Side-chain substitutions in a minibinder designed against a Spo0E family phosphatase

An aspartate stood out at the binding site, its acidic side chain set beside a largely nonpolar stretch of helical surface. It belonged to the target, an aspartyl-phosphate phosphatase of the Spo0E family from Caldibacillus debilis, and the binder was a helical protein of 75 residues. All structures and binding outcomes described here were predicted computationally, and none was measured in an experiment.

Target sequence: MKNLDHSQLQKLKNEIQDRKAELIGIGLKYGLSHQETIQFSQRLDDLINVYVRETAHKKRNGSIRLRCDSKRLE

Starting binder sequence: SAALEVARRQIRNFVEMGSSVRELQQIARIFYRILSRMGYSADDLVDTVRAAFAAAPGASESDMRRVVADVRRLP

In the starting model, that aspartate, Asp45, was engaged by Arg9, Gln10 and Asn13 on the first helix of the binder. The second helix lay along the target from Lys20 to the loop carrying Leu32. Each variant was made from, and compared with, the best design up to that point, termed the template.

(1) Arg33Thr replaced an arginine on the binder's second helix that had no persistent contact with the target. The variant ranked higher and became the template. Thr33 only grazed target Leu28, and binder Arg37 lost its hydrogen bond to the backbone of that leucine, so the contacts did not explain the gain.

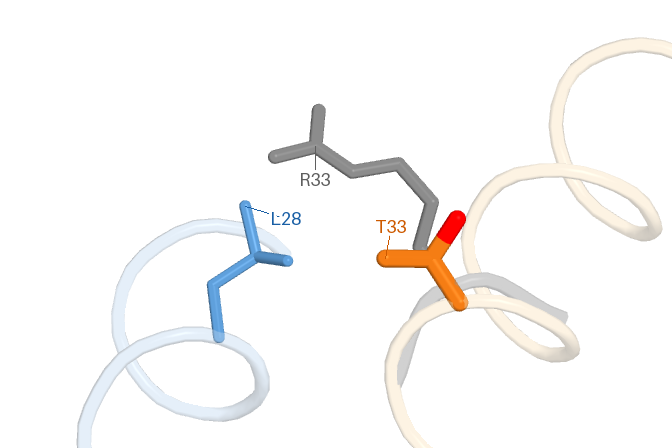
Arg33Thr beside target Leu28, with the old side chain in gray, the new one in orange and the target residue in blue. Here and below, any dashes link polar atoms that lie close in one sampled model; only those that persist from model to model count as bonds in the text.

(2) Met17Arg altered a first-helix methionine that rested against target Ile16, Ile48 and Tyr51. Predicted binding was much weaker, and the template was kept. The variant could not be placed reliably on the target, probably because this hydrophobic patch offered little to compensate for burying a charged guanidinium group.

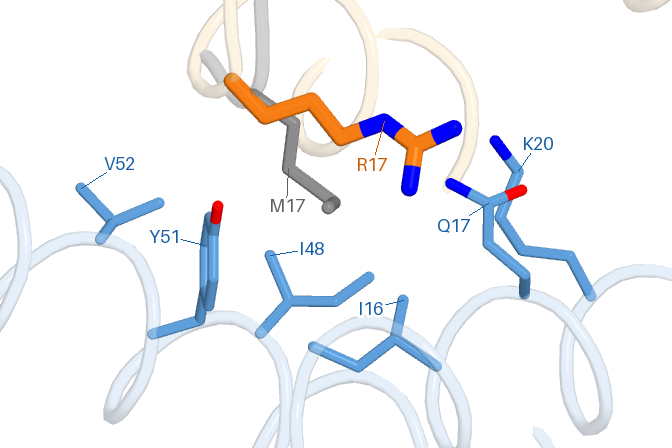
Met17Arg laid onto the template's pose, with target residues including Ile16, Ile48 and Tyr51.

(3) Gln10Asn shortened a binder side chain that touched target Leu23 and formed hydrogen bonds to Asp45 and to both the backbone and side chain of Ser41. The variant ranked far lower and was set aside. No dependable binding geometry emerged. Because asparagine retains the amide but lacks one methylene, the likely shortcoming was reach.

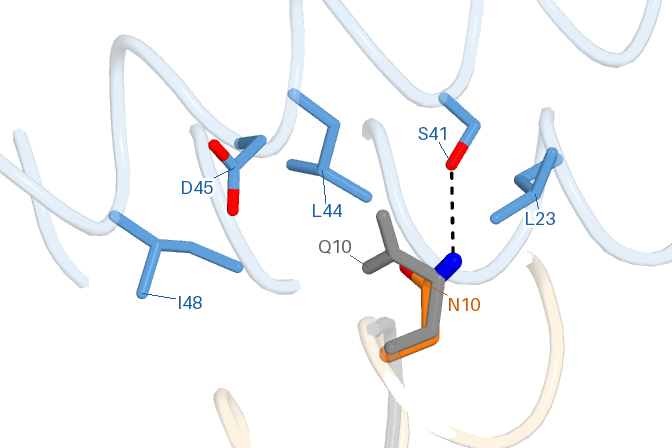
Gln10Asn with target Leu23, Ser41, Leu44, Asp45 and Ile48.

(4) Met17His put an imidazole ring in place of the binder methionine lying on target Ile16, Ile48 and Tyr51. The modelled interaction became much weaker, so methionine stayed. The binder's placement was again uncertain. Taken with the arginine variant, this suggested that the patch favored a flexible, nonpolar side chain over polar ones, whether long or compact.

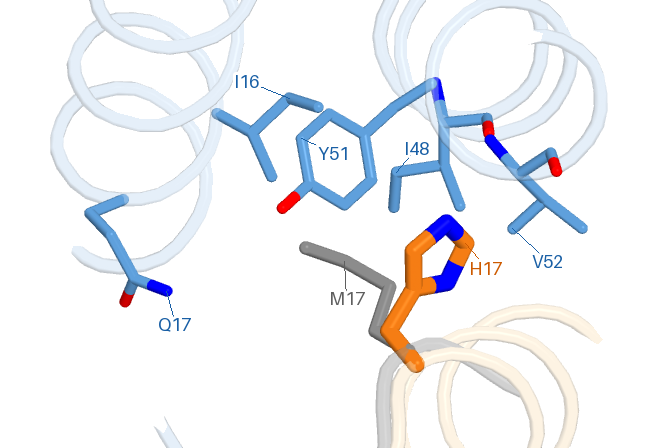
Met17His superimposed on the template's pose, near target Ile16, Gln17, Ile48, Tyr51 and Val52.

(5) Val6Met lengthened a first-helix residue that sat against target Leu32 and Ile38. The modelled interface deteriorated sharply, and the substitution was dropped. Met6 touched target Leu32, Thr37 and Ser41 in a shifted pose, while binder Gln10 lost its hydrogen bond to the Ser41 side chain. The longer residue may not have fitted the space occupied by valine without displacing the helix.

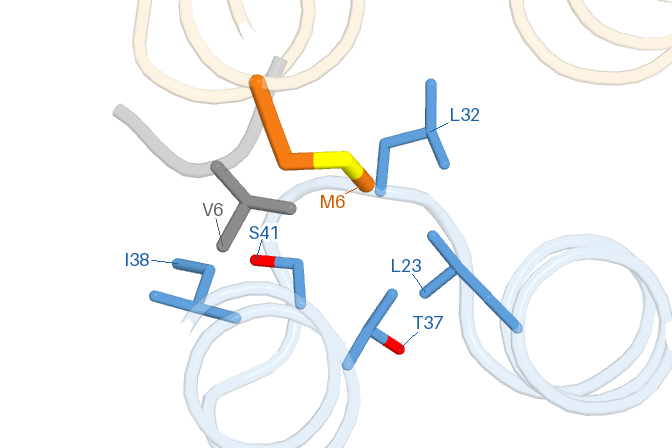
Val6Met among target Leu23, Leu32, Thr37, Ile38 and Ser41.

(6) Phe31Leu exchanged a second-helix aromatic ring, in contact with target Leu32, for a smaller aliphatic group. Predicted affinity decreased greatly, and phenylalanine was retained. The complex was too uncertain for new contacts to be assigned. Hydrophobicity alone was apparently insufficient, and the ring may have supplied bulk needed at the interface or between the binder's own helices.

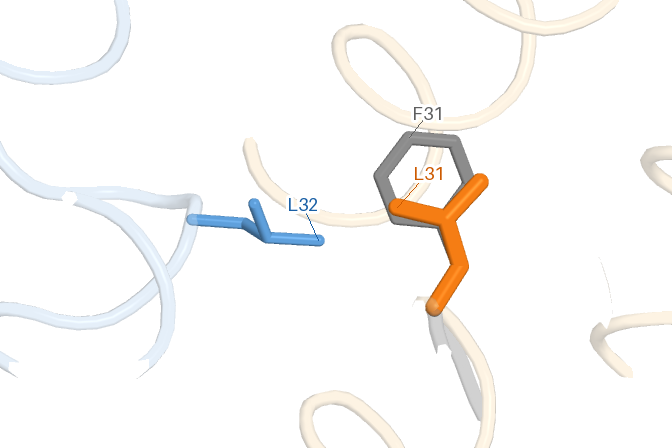
Phe31Leu next to target Leu32.

(7) Phe14His changed a first-helix ring that lay against target Lys20. This variant ranked lower and was not carried forward. His14 still touched Lys20, but binder Ile27 lost contact with target Ile24, and a new hydrogen bond from the backbone of binder Ala3 to target Ser33 did not make up the difference. The smaller, more polar ring probably covered the nonpolar stem of the lysine less well.

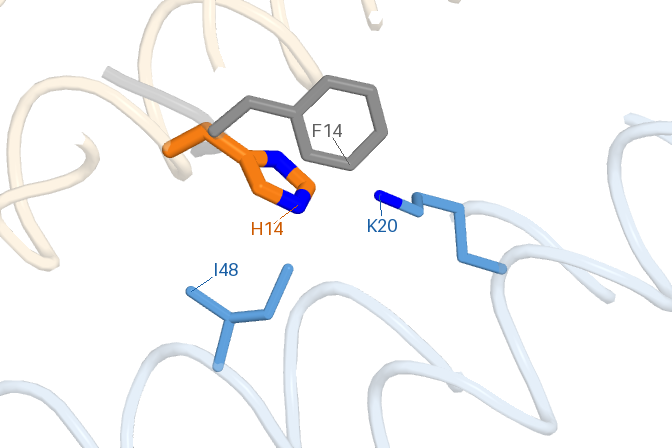
Phe14His with target Lys20 and Ile48.

(8) Glu16Arg reversed the charge of a first-helix residue that leaned on target Val52. Predicted binding was much stronger, and the variant became the template, now carrying Glu16Arg/Arg33Thr. Arg16 kept the Val52 contact and added a hydrogen bond to target Asn49, while binder Gln10 came against target Leu44. Arginine plausibly suited this edge of the site because its long stem could cover the valine while its tip reached a polar partner.

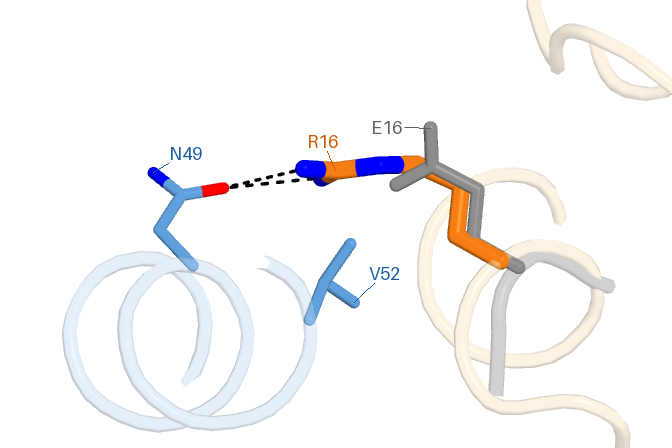
Glu16Arg alongside target Asn49 and Val52.

(9) Met38Thr shortened a second-helix residue that covered Gly31 and Leu32 in the target loop. Predicted affinity was essentially unchanged, and the template stood. Thr38 made no lasting contact with the target, and binder Gln10 lost its hydrogen bond to the target Ser41 side chain and its contact with Leu44. The methionine's peripheral packing therefore seemed to contribute little.

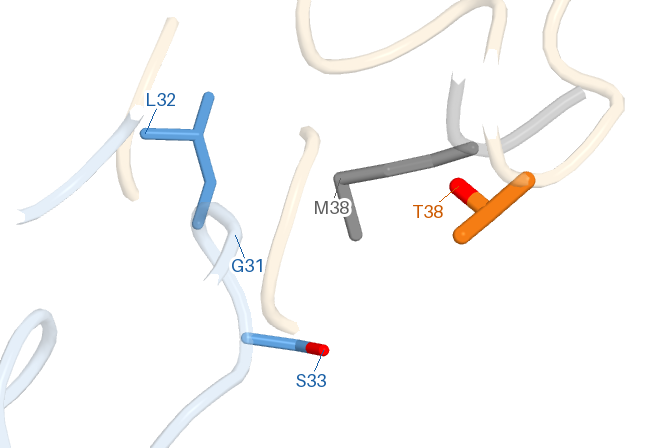
Met38Thr near target Gly31, Leu32 and Ser33.

(10) Ile30Asp introduced a carboxylate where a second-helix isoleucine met target Ile24. The modelled interface improved, and the substitution joined the template. Asp30 still touched Ile24. Binder Phe14, Ile27 and Phe31 gained contacts with target Ile16, Lys20 and Ile24, respectively, although others lapsed, including that of binder Val6 with target Leu32. The benefit may have come from this repacking or from attraction to the nearby Lys20, but no salt bridge to it was seen in this variant.

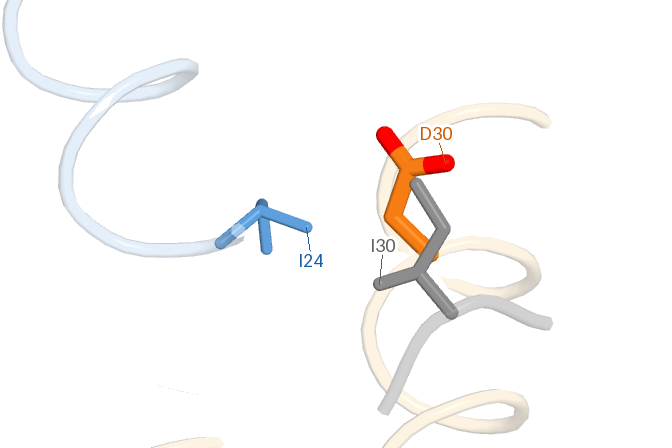
Ile30Asp beside target Ile24.

(11) Arg9Ile removed a binder arginine that formed a salt bridge with target Asp45 and a hydrogen bond with Ser41. The variant ranked about level with the template and was not adopted. Ile9 merely brushed Asp45, while binder Gln10 regained its hydrogen bond to the Ser41 side chain. That bond may have offset the loss, or the salt bridge may have been worth little, as is common for exposed ion pairs.

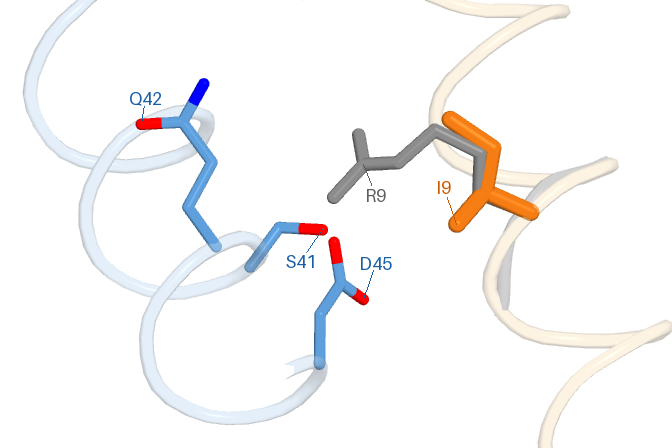
Arg9Ile with target Ser41, Gln42 and Asp45.

(12) Ile34Val trimmed a second-helix side chain nestled among target Ile24, Gly27, Leu28 and Leu32. The modelled interaction was about as strong as before, and isoleucine remained. Val34 reached the same residues, which probably explained the tolerance. Elsewhere, binder Asp30 formed a salt bridge with target Lys20, and binder Phe14 lost contact with target Leu44.

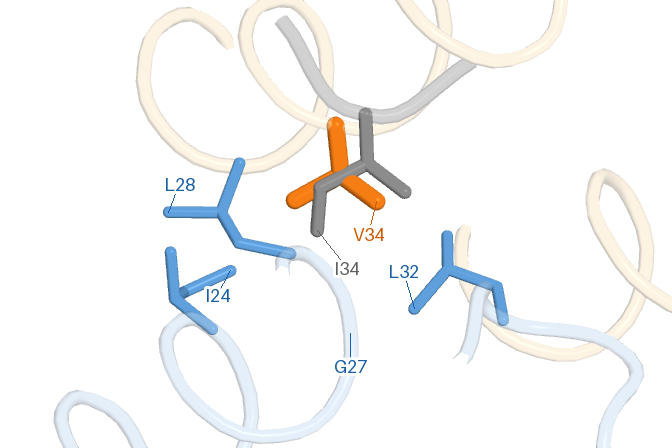
Ile34Val among target Ile24, Gly27, Leu28 and Leu32.

(13) Pro75Gln changed the binder's C-terminal residue, which lay in a loop without stable contact with the target. Predicted binding stayed much the same, and the template was unaltered. Gln75 likewise found no partner, consistent with a position outside the interface.

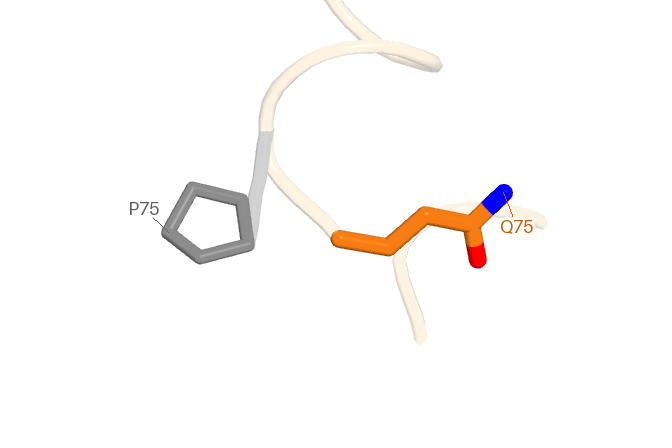
Pro75Gln, with no target residue near enough to be drawn.

(14) Gln10Lys replaced the binder glutamine that touched target Leu23 and Leu44 and hydrogen-bonded to Asp45 and the Ser41 backbone. Predicted affinity held steady, and glutamine was kept. Lys10 preserved the leucine contacts, hydrogen-bonded to Ser41 and formed a salt bridge with Asp45, while binder Arg9 lost its bond to Ser41. Set against the asparagine variant, this implied that length and a hydrogen-bond donor mattered more than the amide itself.

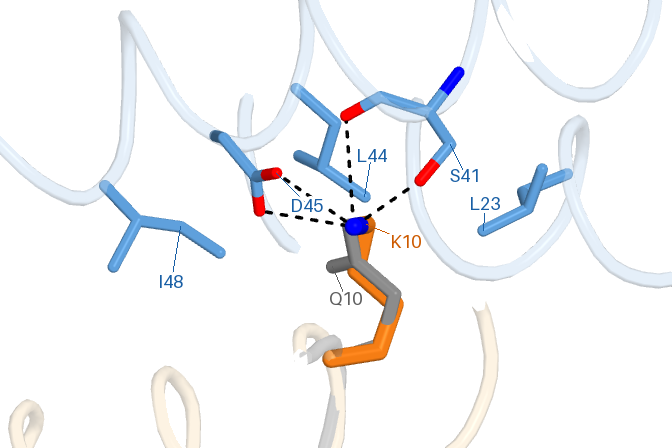
Gln10Lys with target Leu23, Ser41, Leu44, Asp45 and Ile48.

(15) Phe31Lys put a flexible, charged chain in place of the binder ring, which by then contacted target Ile24 and Leu32. The modelled interaction weakened, and the variant was set aside. Lys31 scarcely reached target Leu23 and Leu32, the binder shifted, and its Ile34 lost contact with target Ile24. As with leucine, the loss of a broad, rigid packing surface was the likely cause.

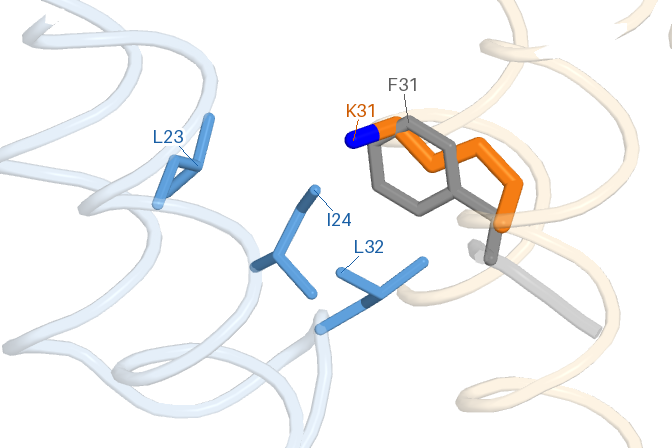
Phe31Lys near target Leu23, Ile24 and Leu32.

(16) Ala7Lys enlarged a first-helix residue that made only glancing contact with target Leu32. The variant ranked far below the template, which was retained. Lys7 lay against Leu32, but binder Ala2 parted from target Ser33. Binder Gln10 lost its contact with target Leu23 and bonded to the side chain of Ser41 instead of its backbone. A long, charged residue probably crowded this nonpolar part of the interface.

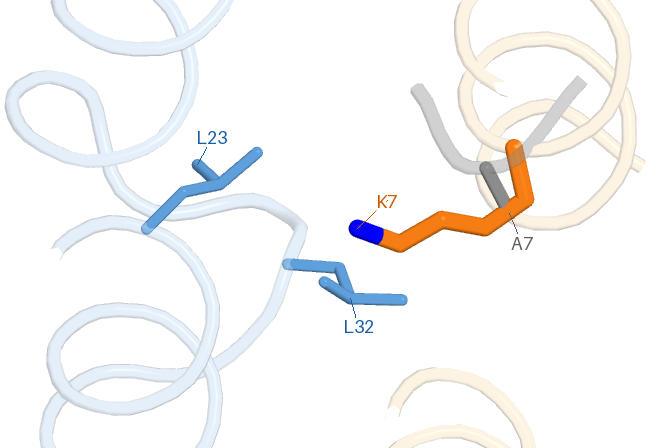
Ala7Lys beside target Leu23 and Leu32.

The best design overall was variant 10, which carried Glu16Arg/Ile30Asp/Arg33Thr. It ranked far higher than the starting design, and its interface was predicted with confidence.

Final binder sequence: SAALEVARRQIRNFVRMGSSVRELQQIARDFYTILSRMGYSADDLVDTVRAAFAAAPGASESDMRRVVADVRRLP

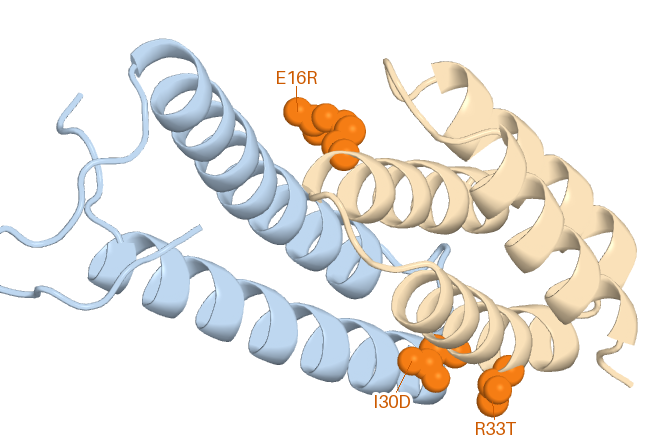
The whole final complex, with the target in pale blue, the binder in pale orange and the side chains that differ from the start as orange spheres.

Taken together, the predictions favored close nonpolar packing around a polar center at target Asp45. On the binder's first helix, this meant methionine at position 17 against target Ile16, Ile48 and Tyr51, and phenylalanine at 14 over target Lys20. Position 10 called for a long hydrogen-bond donor, glutamine or lysine, able to reach target Ser41 and Asp45. Binder Asn13 also bonded to Asp45 but was never varied. Arginine at 16, spanning target Asn49 and Val52, gave the largest predicted gain.

On the second helix, the predictions favored phenylalanine at 31 and a branched nonpolar residue, isoleucine or valine, at 34, both facing target Ile24 and Leu32. Aspartate at 30 and threonine at 33 were preferred for less certain reasons, while binder positions 9, 38 and 75 tolerated the substitutions tried. The changes to avoid, according to the models, were polar or charged residues at 14 and 17, loss of the ring at 31, a shorter side chain at 10, and long side chains at 6 or 7, where the binder passed close to the target's Leu32 loop.